Designing a minibinder against a Streptomyces helix-turn-helix regulator

The target was a helix-turn-helix transcriptional regulator from Streptomyces, possibly just one domain of it.

Target sequence: MTRFIGHVTDEPDAYRPSDAPRHNSVLVDLVAGLISHELDAEAALPPETRIRNLVLTIRSFILHNLHDPRLTPQTVAAAHHISSRHLHRLFQQEGVTVAALIRHRRLDKARRDLVDPALLDTPGQTIAARCGFTTSAHFSRAFRAAYGISPSEYRKAGLSTDSGRARQGRTCATPAR

Starting binder, 75 residues: SPSSEEIRRLQAFIAPQIKRAIRRFLRIASSGRGRQFVERLLEGFDRAPSFEDKMLALAEVFAENRRRRAAAASQ

The two are predicted to dock like this:
Amino acid sequence: MTRFIGHVTDEPDAYRPSDAPRHNSVLVDLVAGLISHELDAEAALPPETRIRNLVLTIRSFILHNLHDPRLTPQTVAAAHHISSRHLHRLFQQEGVTVAALIRHRRLDKARRDLVDPALLDTPGQTIAARCGFTTSAHFSRAFRAAYGISPSEYRKAGLSTDSGRARQGRTCATPAR
Amino acid sequence: SPSSEEIRRLQAFIAPQIKRAIRRFLRIASSGRGRQFVERLLEGFDRAPSFEDKMLALAEVFAENRRRRAAAASQ
């Protein structure tokens, strides 16, 4: 069975307009927009607070779109109807560039997936691609720069014969999700 | 119009995505009242047994929060 979300593009097998996948995306976005609007009203807003809420909205957008290799600072800015210069200014106070944030989130997701028991038979190159990396060489360099070892070394250590379920990169006790 | 079974499968696919979206706001709510609002959304959504009841639970939490803000503003 073909996923209806994958059918929203044109062409043969293209999205049937009355089908549920289009409605899924709209409904989820509507709920998120309503929450964001209510949080703004709750905060009783000086301008600084409106800026912070926009930053939080952008952070949420990035997290949900990591898989898309076209996620860049420029596409983030376009999606929020602001210039790239304005986006850069918003994140100056955060102490991180949008590019660095995207890279960090992709690497963190890949790190967790590399040692996920459900993905044991999934090649590391496939995991990297699902996290939005376009080439294995770039992924490997970025991963080593962030974590000090290669993706394959990290995976081997996390999947050792002792099963490693309690190891740092695999704890189920992380409460933040 | 889709069948009742197709509607249920769609709702089972959507509900986890809505829950994930609500949970994201727990990490980014900047005030105590804002965080309490998001916590009540998540709690009501999780407890409700059907998709319709989940959406009604969300609507009720929004309505309660708006009433609370209106009452505070009139003081």

All structures and outcomes here are a model's predictions, plausible but untested by experiment.

The first trial gave the binder L41->R, and the prediction was that it would bind the target worse. L41, in the binder's second helix, had packed against the target's I35. With arginine there, the model could not place the binder reliably, perhaps because a charge is a poor partner for isoleucine. The starting design remained the running best.

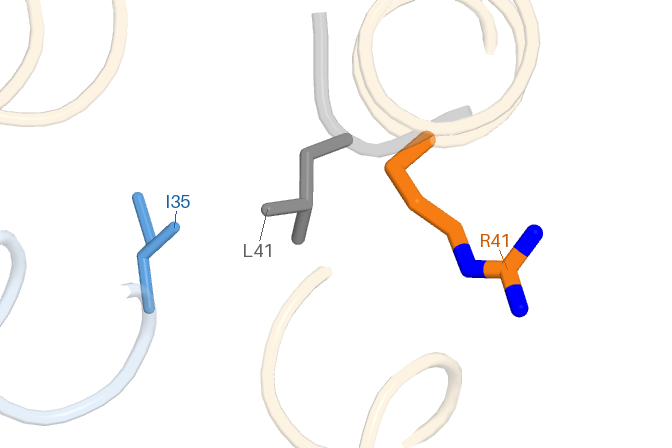
L41->R near the target's I35, with the old side chain gray, the new one orange and the target's residues blue. In every panel, a dashed line is a polar contact in that particular model; the text follows the consensus of the predictions, so the two can differ.

For the Q36->F variant in trial 2, the predicted strength of binding persisted about as it was. The pose moved, but neither glutamine nor phenylalanine at this second-helix position touched the target consistently, so the ring apparently had nothing to work with. We left the edit behind.

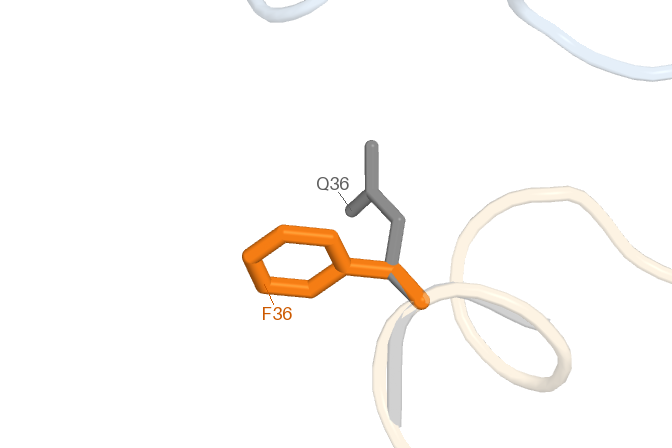
Q36->F, with no target residue close enough to be drawn.

Trial 3 paired L10->Q with I14->T in the first helix. Judged against the running best, this variant's modelled hold was firmer. L10 had leaned on the target's A20, whereas glutamine only grazed P21 and N24. Threonine kept isoleucine's packing against the target's N24 and added a hydrogen bond, so polar side chains may suit this loop. The pose also shifted, bringing the binder's L58 onto the target's V31 and taking the binder's F13 off N24. We cannot divide the credit, and both edits went forward.

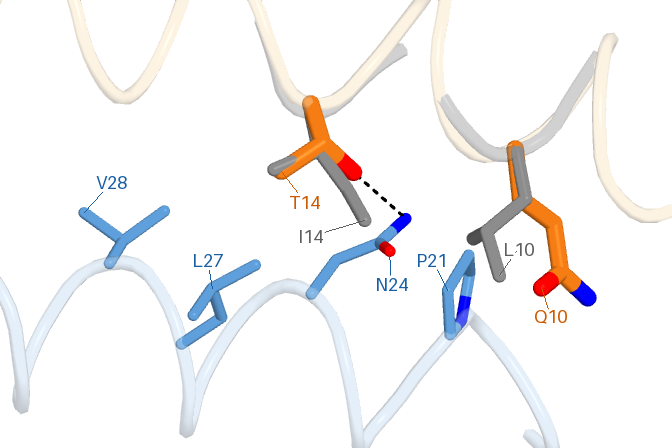
L10->Q and I14->T beside the target's P21, N24, L27 and V28.

In trial 4, A29->R with L41->T made for a worse predicted binder. A29, in a binder loop, had no regular partner, while L41 had rested on the target's I35. No dependable pose emerged. Losing leucine could explain this, as in trial 1, but the new arginine may have contributed.

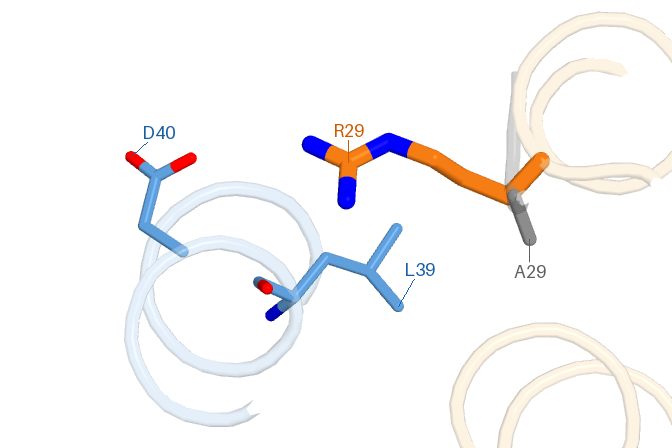
A29->R near the target's L39 and D40.

Trial 5 tried L58->P, and the computed effect on binding was unfavorable. Leucine, in the third helix, had packed against the target's V31, and the variant's placement was uncertain. Proline cannot donate a helix's backbone hydrogen bond, so it may have disturbed the helix as well as the contact.

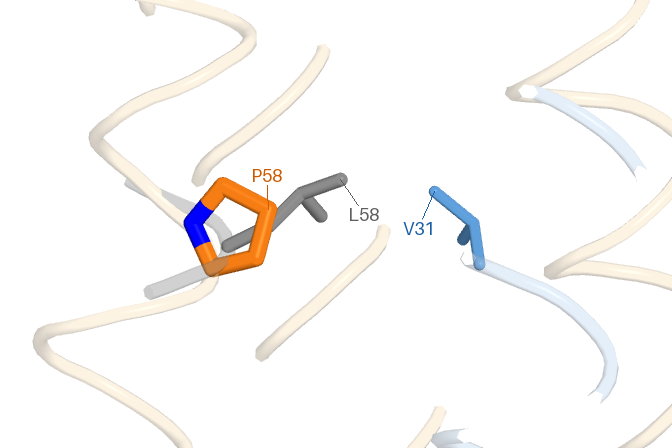
L58->P opposite the target's V31.

After L58->K in trial 6, the binder likely bound far more loosely. Again the model found no trustworthy pose. Lysine is comfortable in helices, so here I would suspect the cost of putting a charge against the target's greasy V31. Leucine stayed.

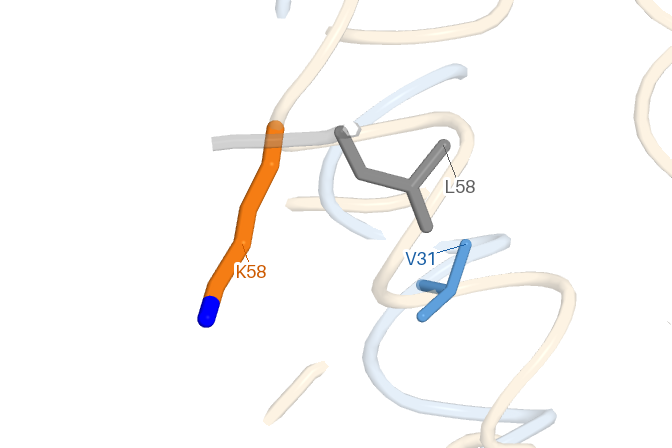
L58->K opposite the target's V31.

If the binder received Q10->L, G34->K and F37->W together, as in trial 7, it was expected to bind much worse. Q10 had brushed the target's P21 and N24, G34 had brushed L39, and F37 had packed against E38. The variant could not be docked with confidence. Two larger side chains might have crowded the second helix, but no single edit can be blamed.

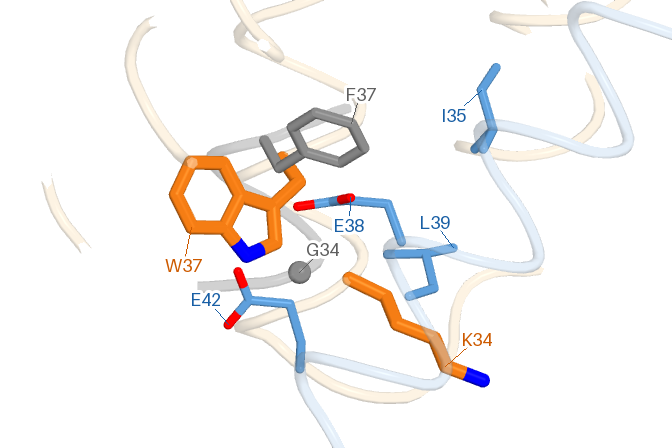
F37->W and G34->K near the target's I35, E38, L39 and E42.

For the variant with F25->D and N65->H in trial 8, predicted binding strength shrank. F25, in the first helix, had covered the target's A32, I35, S36 and L39, and N65, in the third, had hydrogen-bonded to E38 and E42. The new pose was unresolved. A short, charged aspartate seems ill suited to that mostly nonpolar patch, though this trial could not separate the edits.

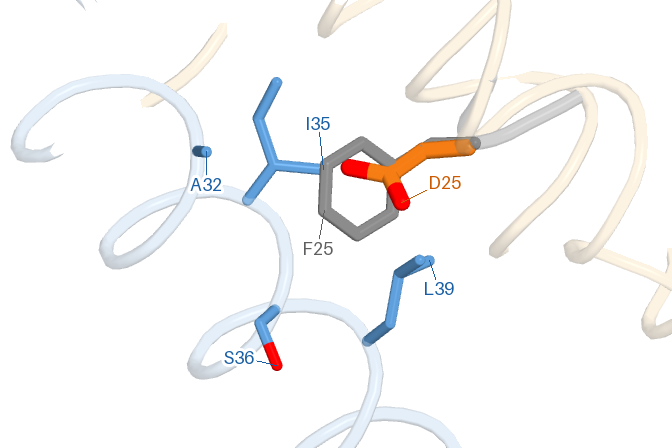
F25->D near the target's A32, I35, S36 and L39.

Trial 9 made the single edit R33->A, and the modelled hold was far firmer than the running best's. Arginine, in the second helix, had scarcely reached the target's E42. In a shifted pose, alanine packed against both E42 and T57. The binder's A29 now met the target's L39, while the binder's S31 and R35 hydrogen-bonded to the target's E42 and H81, respectively. The binder's N65, R68 and R69 lost their contacts with E42.

Notice that giving up a positive charge near a glutamate paid off. My reading is that the long arginine had obstructed a closer fit. This variant became the running best.

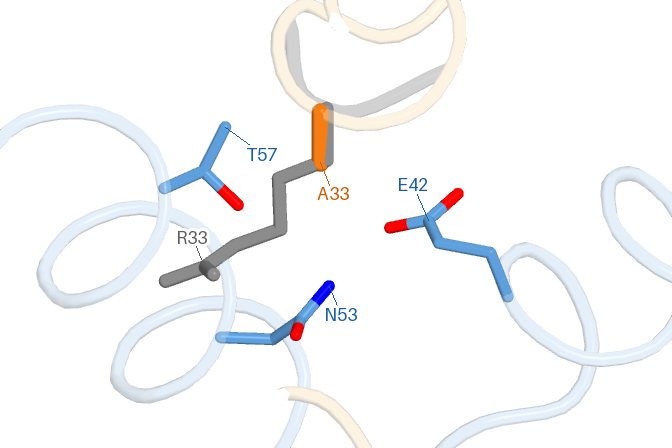
R33->A beside the target's E42, N53 and T57.

In trial 10, Q10->S, Q36->I and R66->N made for an essentially unchanged binder in the prediction. Serine lost the contact that Q10 now had with the target's A20. Q36 had by then reached the target's T57, F61 and H80, and isoleucine kept these while trading a hydrogen bond to A79's backbone for packing. Asparagine gave up R66's salt bridge to the target's E38. Either these contacts mattered little or gains and losses cancelled, and we kept none of the edits.

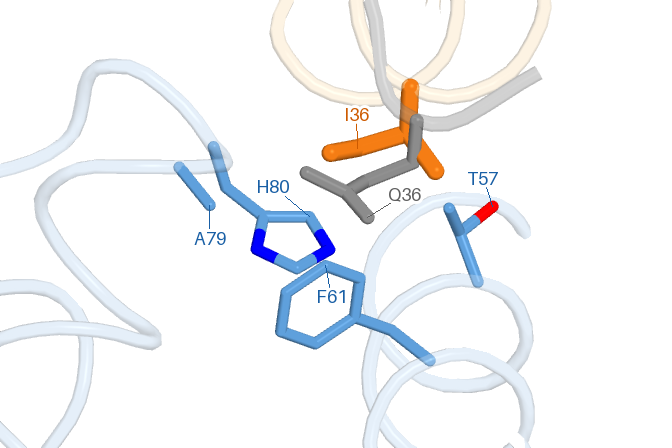
Q36->I against the target's T57, F61, A79 and H80.

Trial 11 combined F25->K, G32->P and Q36->F, and the computed effect was favorable. Lysine still packed against the target's A32 and I35, lost L39, and hydrogen-bonded to S36. Unlike aspartate, it has a long hydrocarbon stem that can partly stand in for a ring. Proline, at the start of the second helix, where it is usually well tolerated, turned glycine's glancing contact with the target's L54 and H80 into packing.

F36 lay against the target's T57, S60 and F61, giving up glutamine's contacts with A79 and H80. That edit had done little in trial 2, but the position now had a surface to meet. The binder's Q10 and Q17 also gained the target's H23 and V28, while its T14 lost a hydrogen bond and its I22 left the target's I35. All three edits went forward, sharing the credit.

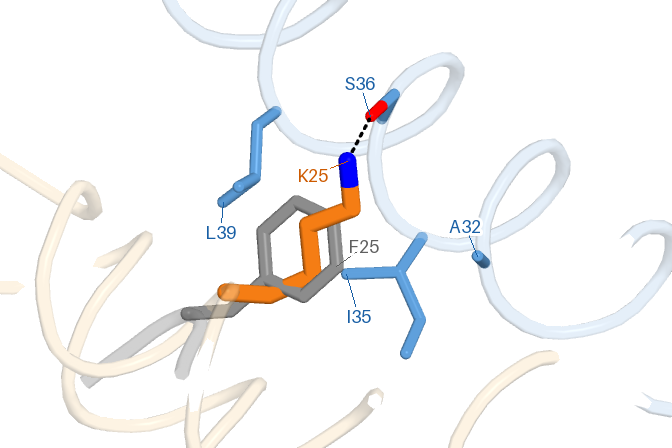
F25->K beside the target's A32, I35, S36 and L39.

After P32->K, F36->L and F62->L in trial 12, the binder likely bound much more loosely. Lysine kept the target's L54 and exchanged H80 for I82 and a hydrogen bond to H81's backbone. L36 touched the target's T57 and H80 but missed S60 and F61. In the third helix, F62 had spanned the target's L34, I35 and E38, and leucine reached only L34. The lost aromatic packing plausibly outweighed the new hydrogen bonds, including one from the binder's E64 to the target's S60.

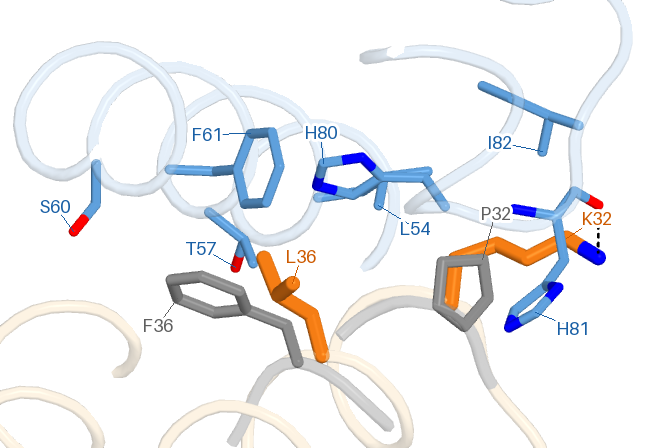
P32->K and F36->L near the target's L54, T57, F61, H80, H81 and I82.

Given L58->I in trial 13, the binder was expected to bind about as well as before. Isoleucine packed against the target's V31 just as leucine had. With proline and lysine in mind, this suggests that the site needs a hydrophobic side chain compatible with a helix, with some freedom of shape. We retained leucine.

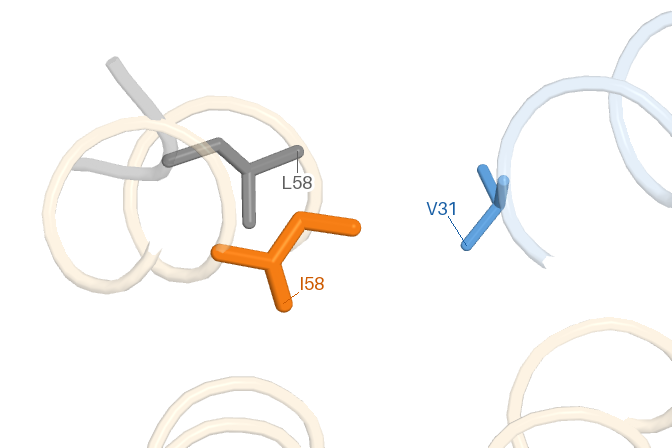
L58->I against the target's V31.

For N65->H alone in trial 14, predicted binding strength held roughly steady. Asparagine's hydrogen bond to the target's E38 gave way to light contact with E38 and E42. Elsewhere, the binder's E39 gained a hydrogen bond to the target's H81, and the binder's A33 lost its packing. We did not keep the edit, but it points toward F25->D as the trouble in trial 8, albeit on a different background.

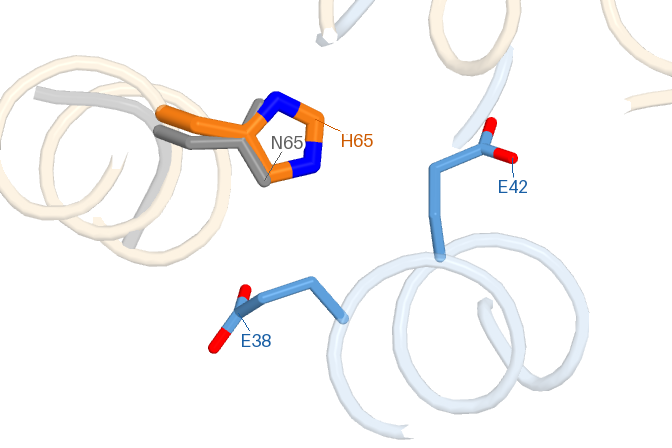
N65->H beside the target's E38 and E42.

With S31->Y in trial 15, the modelled hold was far looser than the running best's. Serine, in the loop before the second helix, had hydrogen-bonded to the target's E42. Tyrosine instead packed against L39 and E42 and bonded to L39's backbone. That sounds generous, but the binder's A29, A33 and M55 lost the target's L39, E42 and L27, respectively. The ring may have wedged a close fit apart.

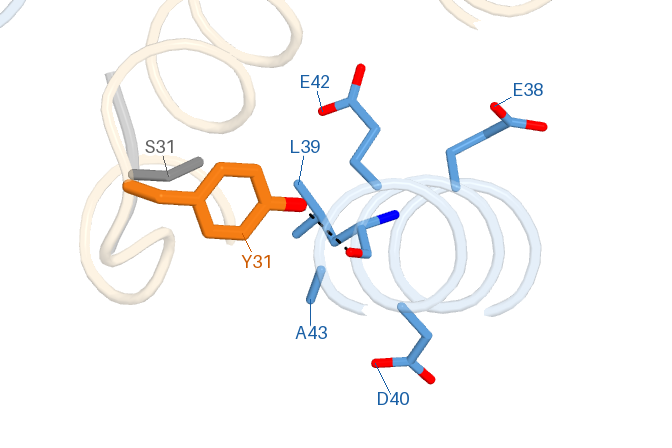
S31->Y near the target's E38, L39, D40, E42 and A43.

In trial 16, F36->L with A72->Y made for a much worse predicted binder. Leucine only skimmed the target's T57, A79, H80 and H81, with no contact to F61. Late in the third helix, tyrosine added the target's T49 and L56 to alanine's R52 and N53, but the backbone hydrogen bond to R52 vanished. So did the bond from the binder's S31 to the target's E42. F36->L had now appeared in two large losses, which makes it a suspect, though it was never tested alone.

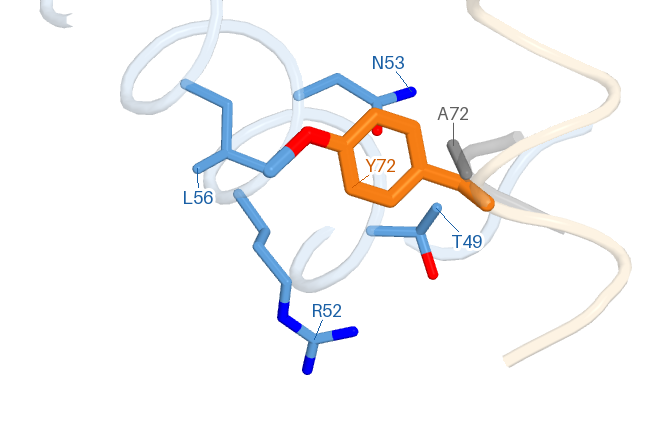
A72->Y beside the target's T49, R52, N53 and L56.

Trial 17 tried R68->L, and the computed effect on binding was favorable. Arginine, in the third helix, had packed against the target's L56 and T57 and hydrogen-bonded to T57 and S60. Leucine packed against all three without those bonds, so a compact nonpolar side chain seems to suit this face. Nearby contacts reshuffled, and the binder's I22 returned to the target's I35. We kept the edit.

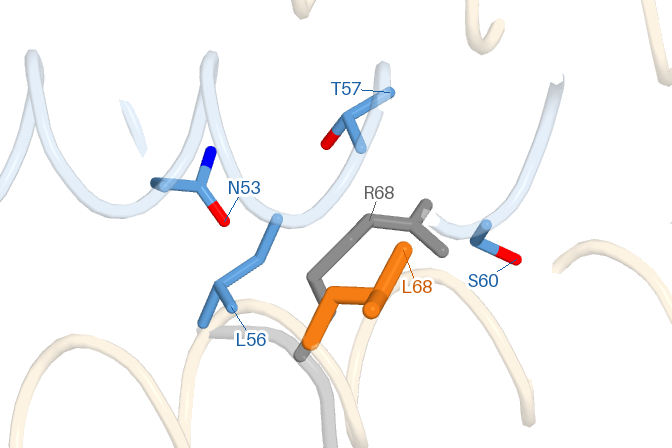
R68->L against the target's N53, L56, T57 and S60.

That variant was the best overall, with a confidently modelled interface and far better predicted binding than the start. It carried L10->Q, I14->T, F25->K, G32->P, R33->A, Q36->F and R68->L.

Final binder: SPSSEEIRRQQAFTAPQIKRAIRRKLRIASSPAGRFFVERLLEGFDRAPSFEDKMLALAEVFAENRRLRAAAASQ

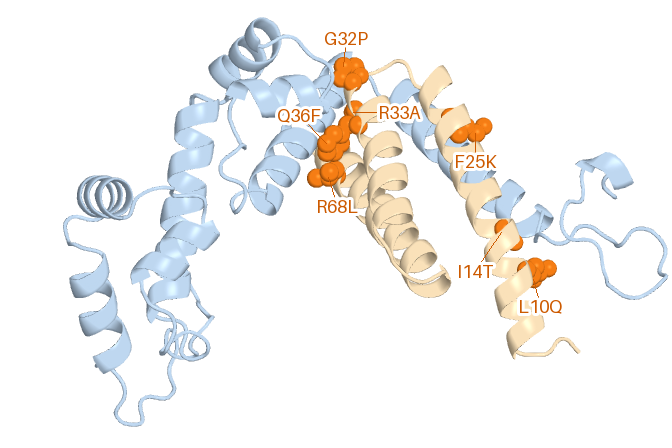
The whole final complex, with the target pale blue, the binder pale orange and the side chains that differ from the start as orange spheres.

So what did this target want? The predictions favored a hydrophobic center, with the binder's L41 on the target's I35 and leucine or isoleucine at binder position 58 on V31. They favored small residues at binder positions 31 and 33, near the target's E42, and leucine at 68 against the target's L56, T57 and S60.

On the weaker evidence of combined edits, they favored the binder's aromatic F36 against the target's T57 and F61, and F62 across L34, I35 and E38. The same goes for proline at binder position 32, a long side chain at 25, and polar residues at 10 and 14 beside the target's H23 and N24.

The predictions argued against charge at binder positions 41 and 58, proline at 58 and bulk at 31 or 33, and more tentatively against aspartate at 25 and leucine at 36. A snug overall fit appeared to matter more than any one added hydrogen bond.